The target is a type II toxin-antitoxin system RelE/ParE family toxin from Parabacteroides.

Target sequence: MTYTVIWLEKAKTAFEQQKNWYLNTMGRHAAKKFTDAILKDADRLAKSPHLGQIEPILEDLPERYRSLVCGKHFKLVYFIEETTIYIVAIRDCRQSPGKLREII

Starting nanobody, numbered sequentially along the chain: QVKLQESGGGLVQPGESLTLSCAVSVRFFFLYTLGWYRQAPGKQREMVASIDREGSTTYLDSVKGRFTVSRDNTKNTVKLQMNSLKPEDTAIYYCNAERTTKRAELDYWGQGTQVTVSS

All structures and binding effects described here are computed, and only experiments could confirm them.

The first variant pairs F28L in CDR1 with T100Y in CDR3, and it is disfavored by the calculation. In the parent, the best design so far, Phe28 lies against the target's Leu8, Glu63, Phe79 and Val88, while Thr100 only grazes the target's Glu81. The variant has no reliable pose, so neither edit can be singled out.

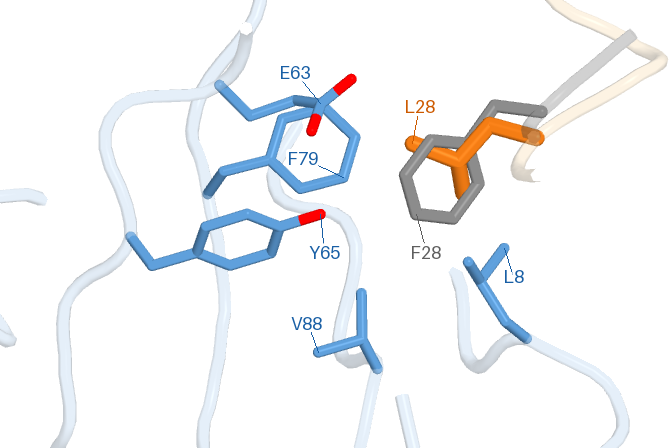
F28L beside target Leu8, Glu63, Tyr65, Phe79 and Val88, with the old side chain gray, the new one orange and target residues blue. Throughout, dashed lines are the polar contacts of just the one model drawn; only those that persist from model to model count as bonds in the text.

With F30Y in CDR1, predicted affinity is much lower. Phe30 rests on the target's Leu8 and Tyr86, and the model cannot place the tyrosine variant with confidence. The only addition is a hydroxyl, which suggests that this spot tolerates little extra length or polarity.

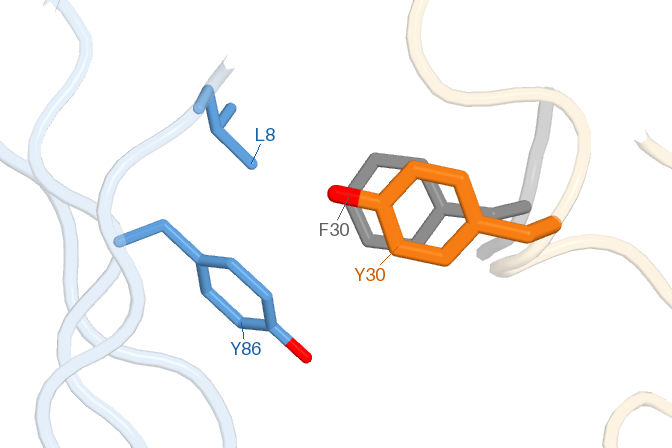
F30Y with target Leu8 and Tyr86.

F28T is predicted to be strongly deleterious. No convincing pose remains, plausibly because a short, polar threonine cannot cover the largely hydrophobic target patch that the phenylalanine ring spans.

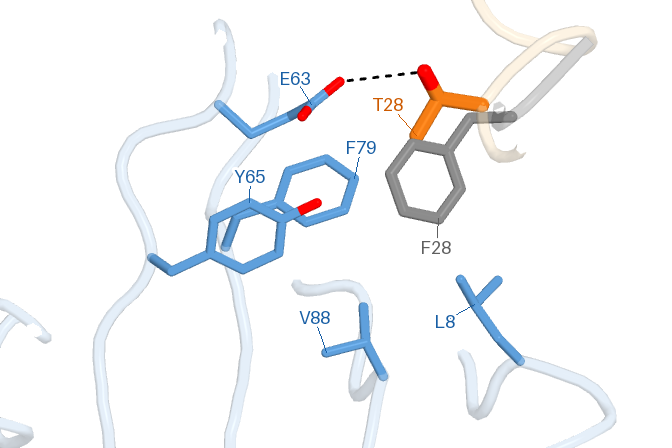
F28T among target Leu8, Glu63, Tyr65, Phe79 and Val88.

T100L is predicted to be neutral, and the parent stays. Like threonine, leucine only brushes the target's Glu81, so the added hydrophobic surface apparently finds nothing to bury itself against.

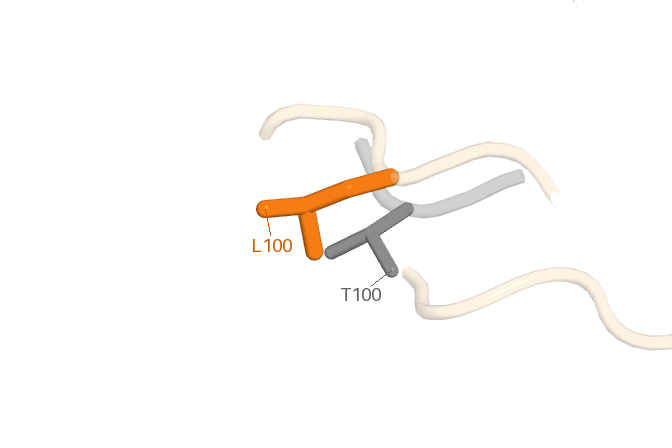
T100L, with no target residue near enough to draw.

Together, R53K in CDR2 and T101N in CDR3 are expected to enhance affinity. Arg53 hardly reaches the target's Glu81, Glu82 and Tyr86, whereas Lys53 forms a salt bridge with Glu82. Asn101 trades threonine's hydrogen bond to the backbone of target Pro62 for packing and a hydrogen bond with Glu81. Elsewhere, the binder's Arg27 gains a hydrogen bond to target Tyr65, and its Arg103 loses one to the backbone of target Glu63. Both new side chains engage acidic residues, so either may contribute. This variant becomes the parent.

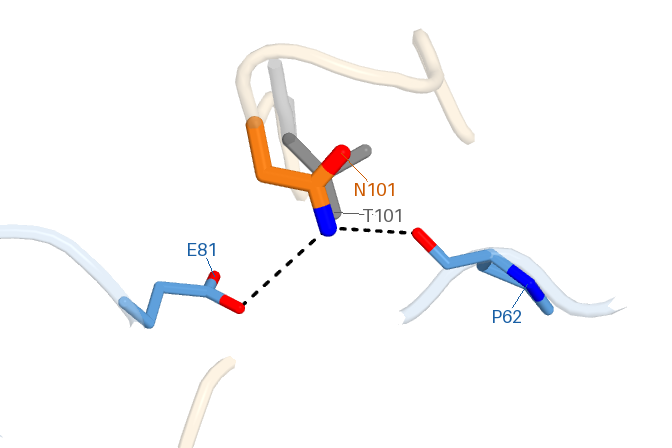
T101N with target Pro62 and Glu81.

F30W makes the nanobody far less likely to bind, by the model. The packing of Phe30 against target Leu8 and Tyr86 gives way to an uncertain pose. Tryptophan is aromatic too, but its double ring may be too bulky here.

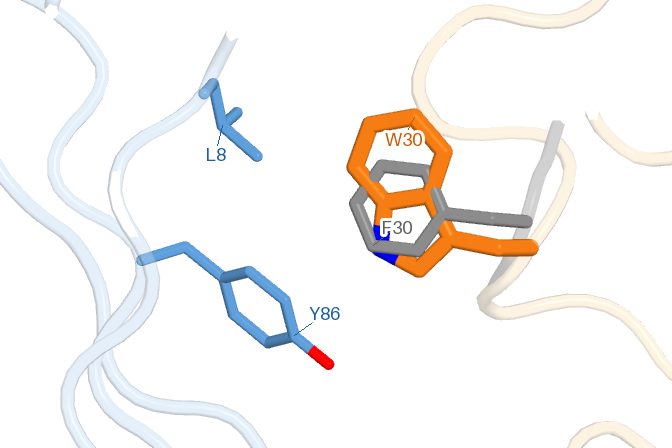
F30W with target Leu8 and Tyr86.

Predicted affinity is higher with R103K in CDR3. Arg103 hydrogen-bonds to the backbone of target Glu59 and Leu61 and lies along Pro62, Glu63 and Arg64. Lysine keeps all of this, adds a backbone hydrogen bond to Glu63, and both packs against Glu59 and forms a salt bridge with it. Its compact ammonium group seems to fit this loop's backbone carbonyls better than a flat guanidinium does, although the like charge of target Arg64 remains close. The edit is carried forward.

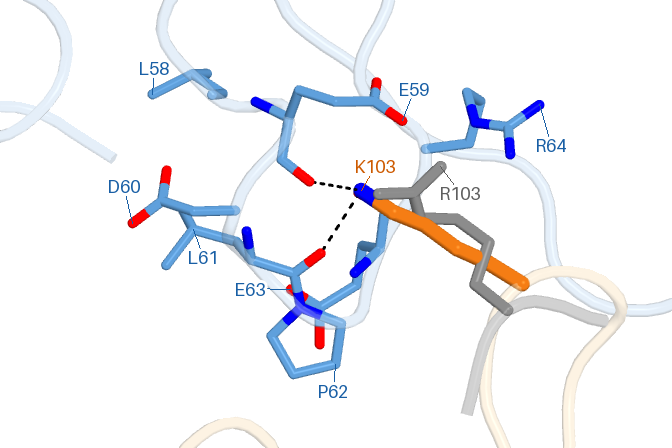
R103K along the target loop from Leu58 to Arg64.

The combination of K53R and the CDR3 edit A104R is expected to reduce affinity. The binder's Ala104 scarcely meets target Pro62, while Arg104 packs there and hydrogen-bonds to the backbone of Glu59 and Asp60. However, restoring Arg53 gives up the salt bridge to target Glu82. The binder's Asn101 also loses its hydrogen bond to Glu81, and Lys103 its packing on Pro62. These losses may outweigh the gains, but the two edits cannot be judged separately.

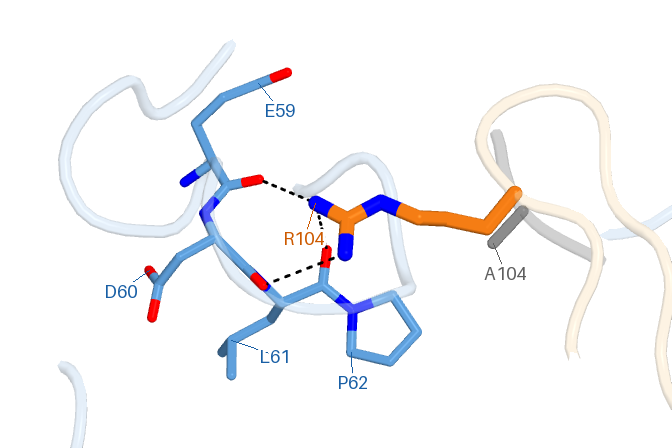
A104R with target Glu59, Asp60, Leu61 and Pro62.

E98K, in CDR3, is favored by the calculation and joins the parent. Neither side chain makes a lasting contact with the target, so contacts do not explain the gain. One possibility is that replacing a negative charge with a positive one suits a site rich in glutamates.

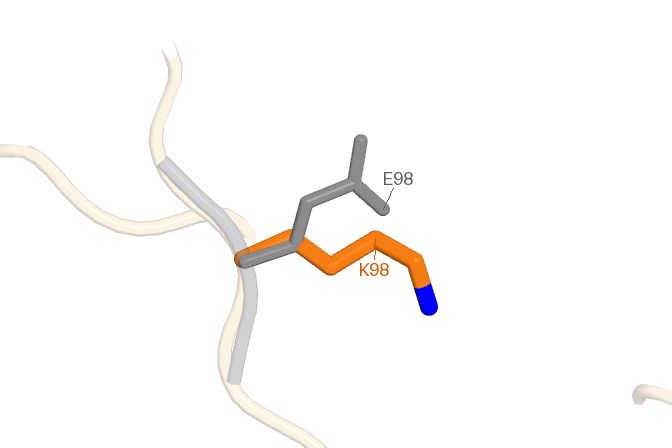
E98K, with no target residue near enough to draw.

When F30Y is made in this parent, it is predicted to be deleterious. This time there is a pose to inspect, in which Tyr30 keeps the contact with target Tyr86 but loses Leu8. Packing also disappears between the binder's Arg27 and target Ile104, between Phe28 and target Val88, and between Lys103 and target Pro62. The hydroxyl appears to shift the fit well beyond its own position.

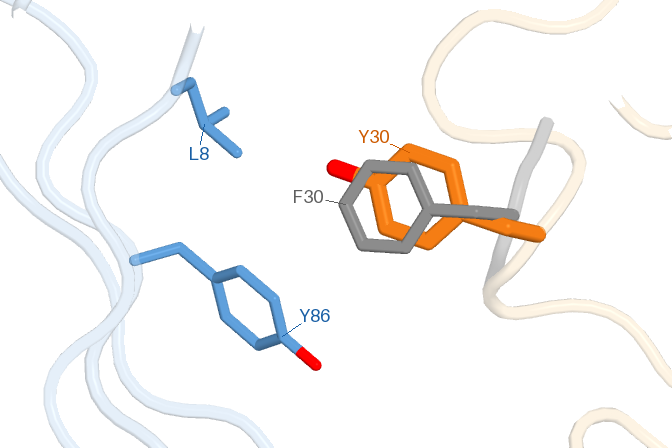
F30Y with target Leu8 and Tyr86.

N101E is strongly disfavored by the calculation. In the current parent, Asn101 hydrogen-bonds to both the Pro62 backbone and Glu81 of the target, and packs against the latter. The glutamate variant yields no dependable pose, probably because it replaces a hydrogen-bond donor with a negative charge beside Glu81.

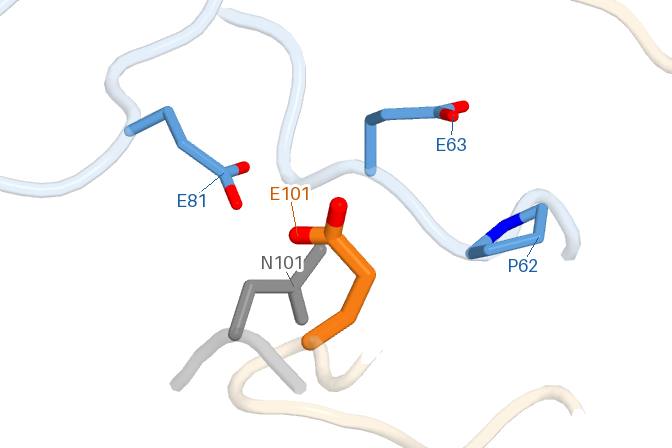
N101E with target Pro62, Glu63 and Glu81.

Combining F28H with N101T is expected to reduce affinity sharply. His28 still touches target Glu63 and Phe79 and gains a hydrogen bond to Tyr65, but it loses Leu8 and Val88. Thr101 keeps the backbone bond to target Pro62 and packs there, while letting go of Glu81. The binder's Arg27 and Lys103 also stop packing against target Ile104 and Glu59, respectively. The new contacts seem a poor exchange for those lost, though the cost may be shared between the edits.

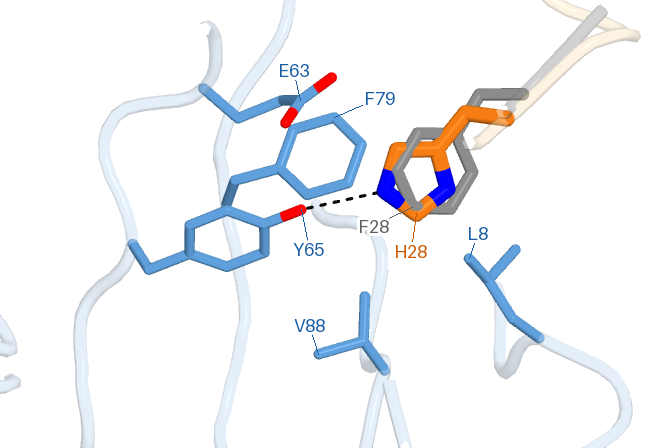
F28H among target Leu8, Glu63, Tyr65, Phe79 and Val88.

A variant carrying F28H and N101G is much less likely to bind, by the model. Its pose is too uncertain to read. Histidine is smaller and more polar than Phe28, and glycine has no side chain to offer target Glu81, so two parts of the interface may weaken at once.

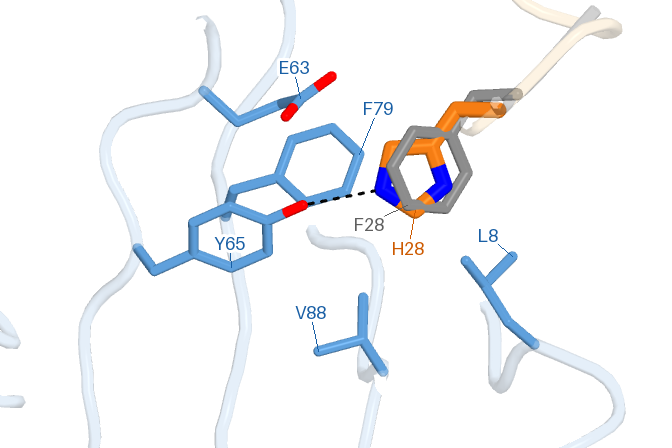
F28H with target Leu8, Glu63, Tyr65, Phe79 and Val88.

K102A, in CDR3, leaves predicted affinity essentially unchanged and is not kept. Lys102 has no stable partner on the target, and alanine only skims target Arg64. Removing this charge has little effect, so positive charge does not seem equally useful everywhere in the loop.

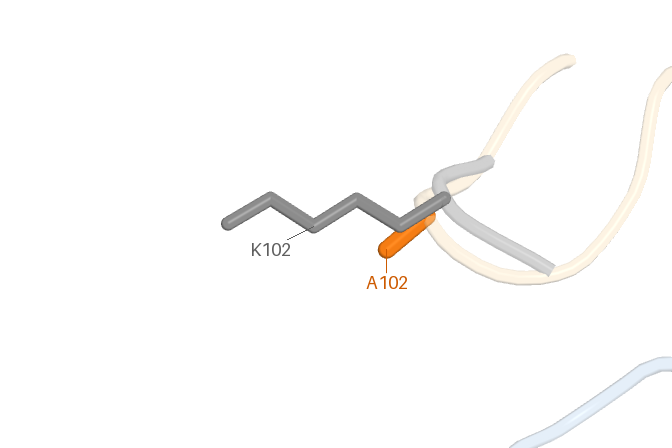
K102A, with no target residue near enough to draw.

For K53Y together with the CDR3 edit L106I, predicted affinity is far lower. The parent's Lys53 pairs with target Glu82 and its Leu106 rests on target Pro62, but the variant finds no credible pose. Tyrosine cannot form that salt bridge, and isoleucine branches closer to the backbone than leucine, which could alter the packing. Either could be responsible.

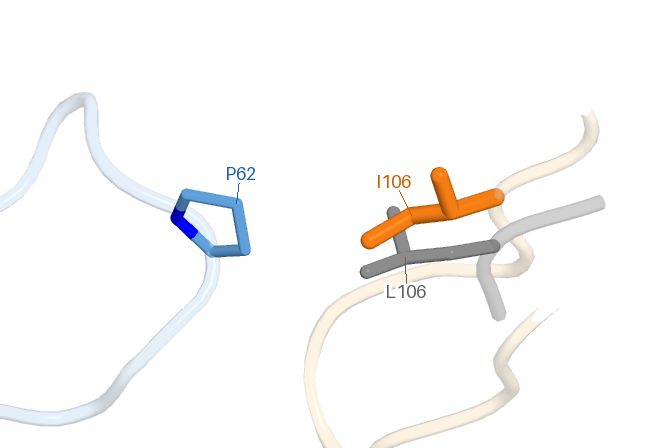
L106I with target Pro62.

The calculation strongly disfavors F28P. The model no longer settles on a pose. Proline removes the aromatic ring that covers the target patch around Phe79 and Val88, and it may also distort the CDR1 backbone.

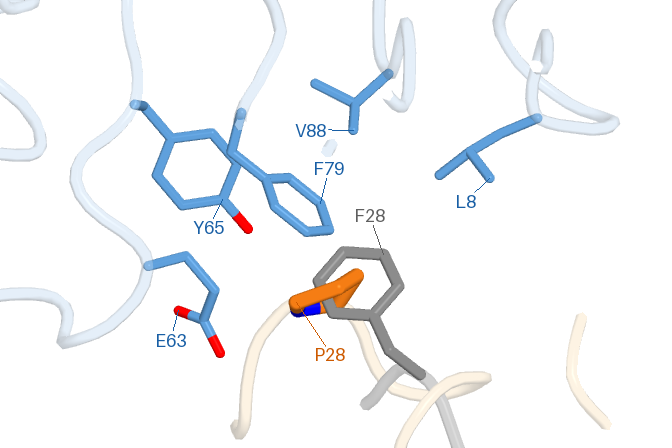
F28P among target Leu8, Glu63, Tyr65, Phe79 and Val88.

R27L, in CDR1, is predicted to be highly deleterious. In this parent, Arg27 packs against the target's last residue, Ile104, and hydrogen-bonds to its backbone. Leucine has no side-chain donor and makes only glancing contact with target Tyr65 and Ile104. In CDR3, Asn101 loses its contacts with target Glu81, and Lys103 its packing on Glu59. The long, charged arginine may therefore help seat the whole nanobody.

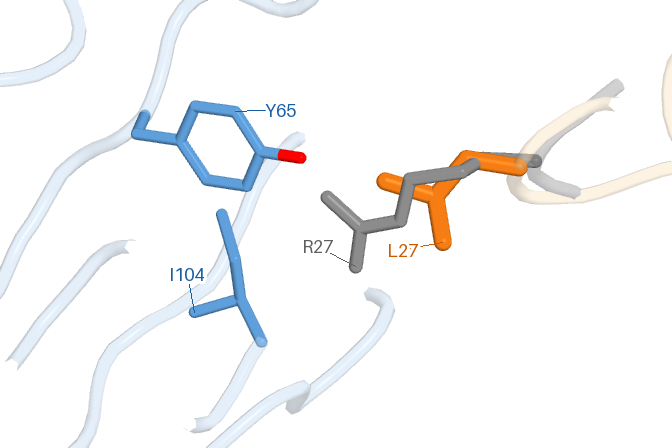
R27L with target Tyr65 and Ile104.

F28Y with N101T is expected to reduce affinity. Tyr28 retains all of phenylalanine's contacts and adds packing and a hydrogen bond with target Tyr65. Thr101 again holds target Pro62 but not Glu81, and the binder's Lys103 loses its packing on Glu59. The predicted loss is smaller than for F28H with N101T, suggesting that tyrosine suits position 28 better than histidine. The remaining deficit could come from either edit.

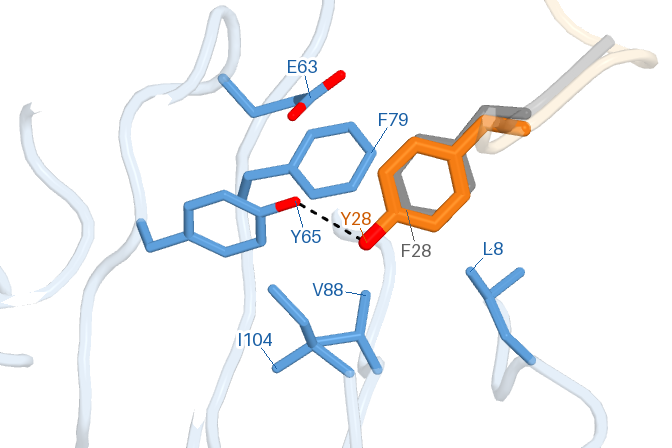
F28Y among target Leu8, Glu63, Tyr65, Phe79, Val88 and Ile104.

The best design overall carries R53K, E98K, T101N and R103K. Its predicted affinity is much higher than that of the starting nanobody, and its interface is modelled with moderate confidence.

Final sequence: QVKLQESGGGLVQPGESLTLSCAVSVRFFFLYTLGWYRQAPGKQREMVASIDKEGSTTYLDSVKGRFTVSRDNTKNTVKLQMNSLKPEDTAIYYCNAKRTNKKAELDYWGQGTQVTVSS

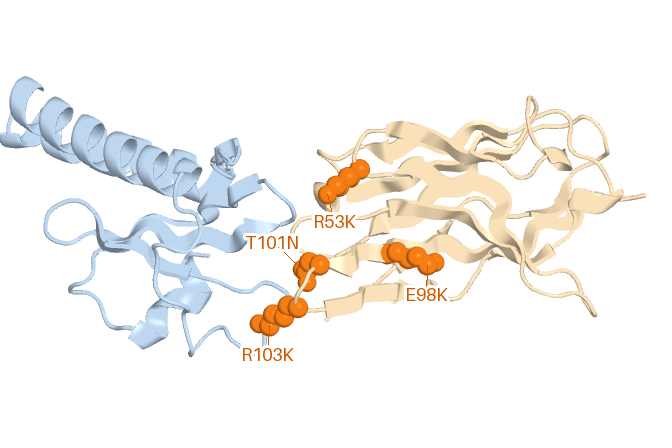
The final complex, with the target pale blue, the binder pale orange and the side chains that differ from the start as orange spheres.

Against this target, the predictions favor a hydrophobic CDR1 core surrounded by positive charges and hydrogen-bond donors. The binder's Phe28, Phe30 and Leu31 together cover target Leu8, Phe79, Tyr86 and Val88. Phenylalanine fares best of the residues tried at 28 and 30, although tyrosine at 28 is untested on its own. Leu31 is never varied, nor is Arg99, which forms salt bridges with target Glu63 and Glu81.

Around that core, the model favors Arg27 reaching the target's C-terminus and Lys103 bonding to the backbone of target Glu59, Leu61 and Glu63, with Leu106 resting on Pro62. Lys53 opposite target Glu82 and Asn101 beside target Glu81 are favored as a pair, and lysine is preferred to glutamate at 98 even without direct contact. Leucine at 100 and alanine at 102 make little difference. The predictions argue against threonine or proline at 28, larger aromatics at 30, leucine at 27 and a negative charge at 101.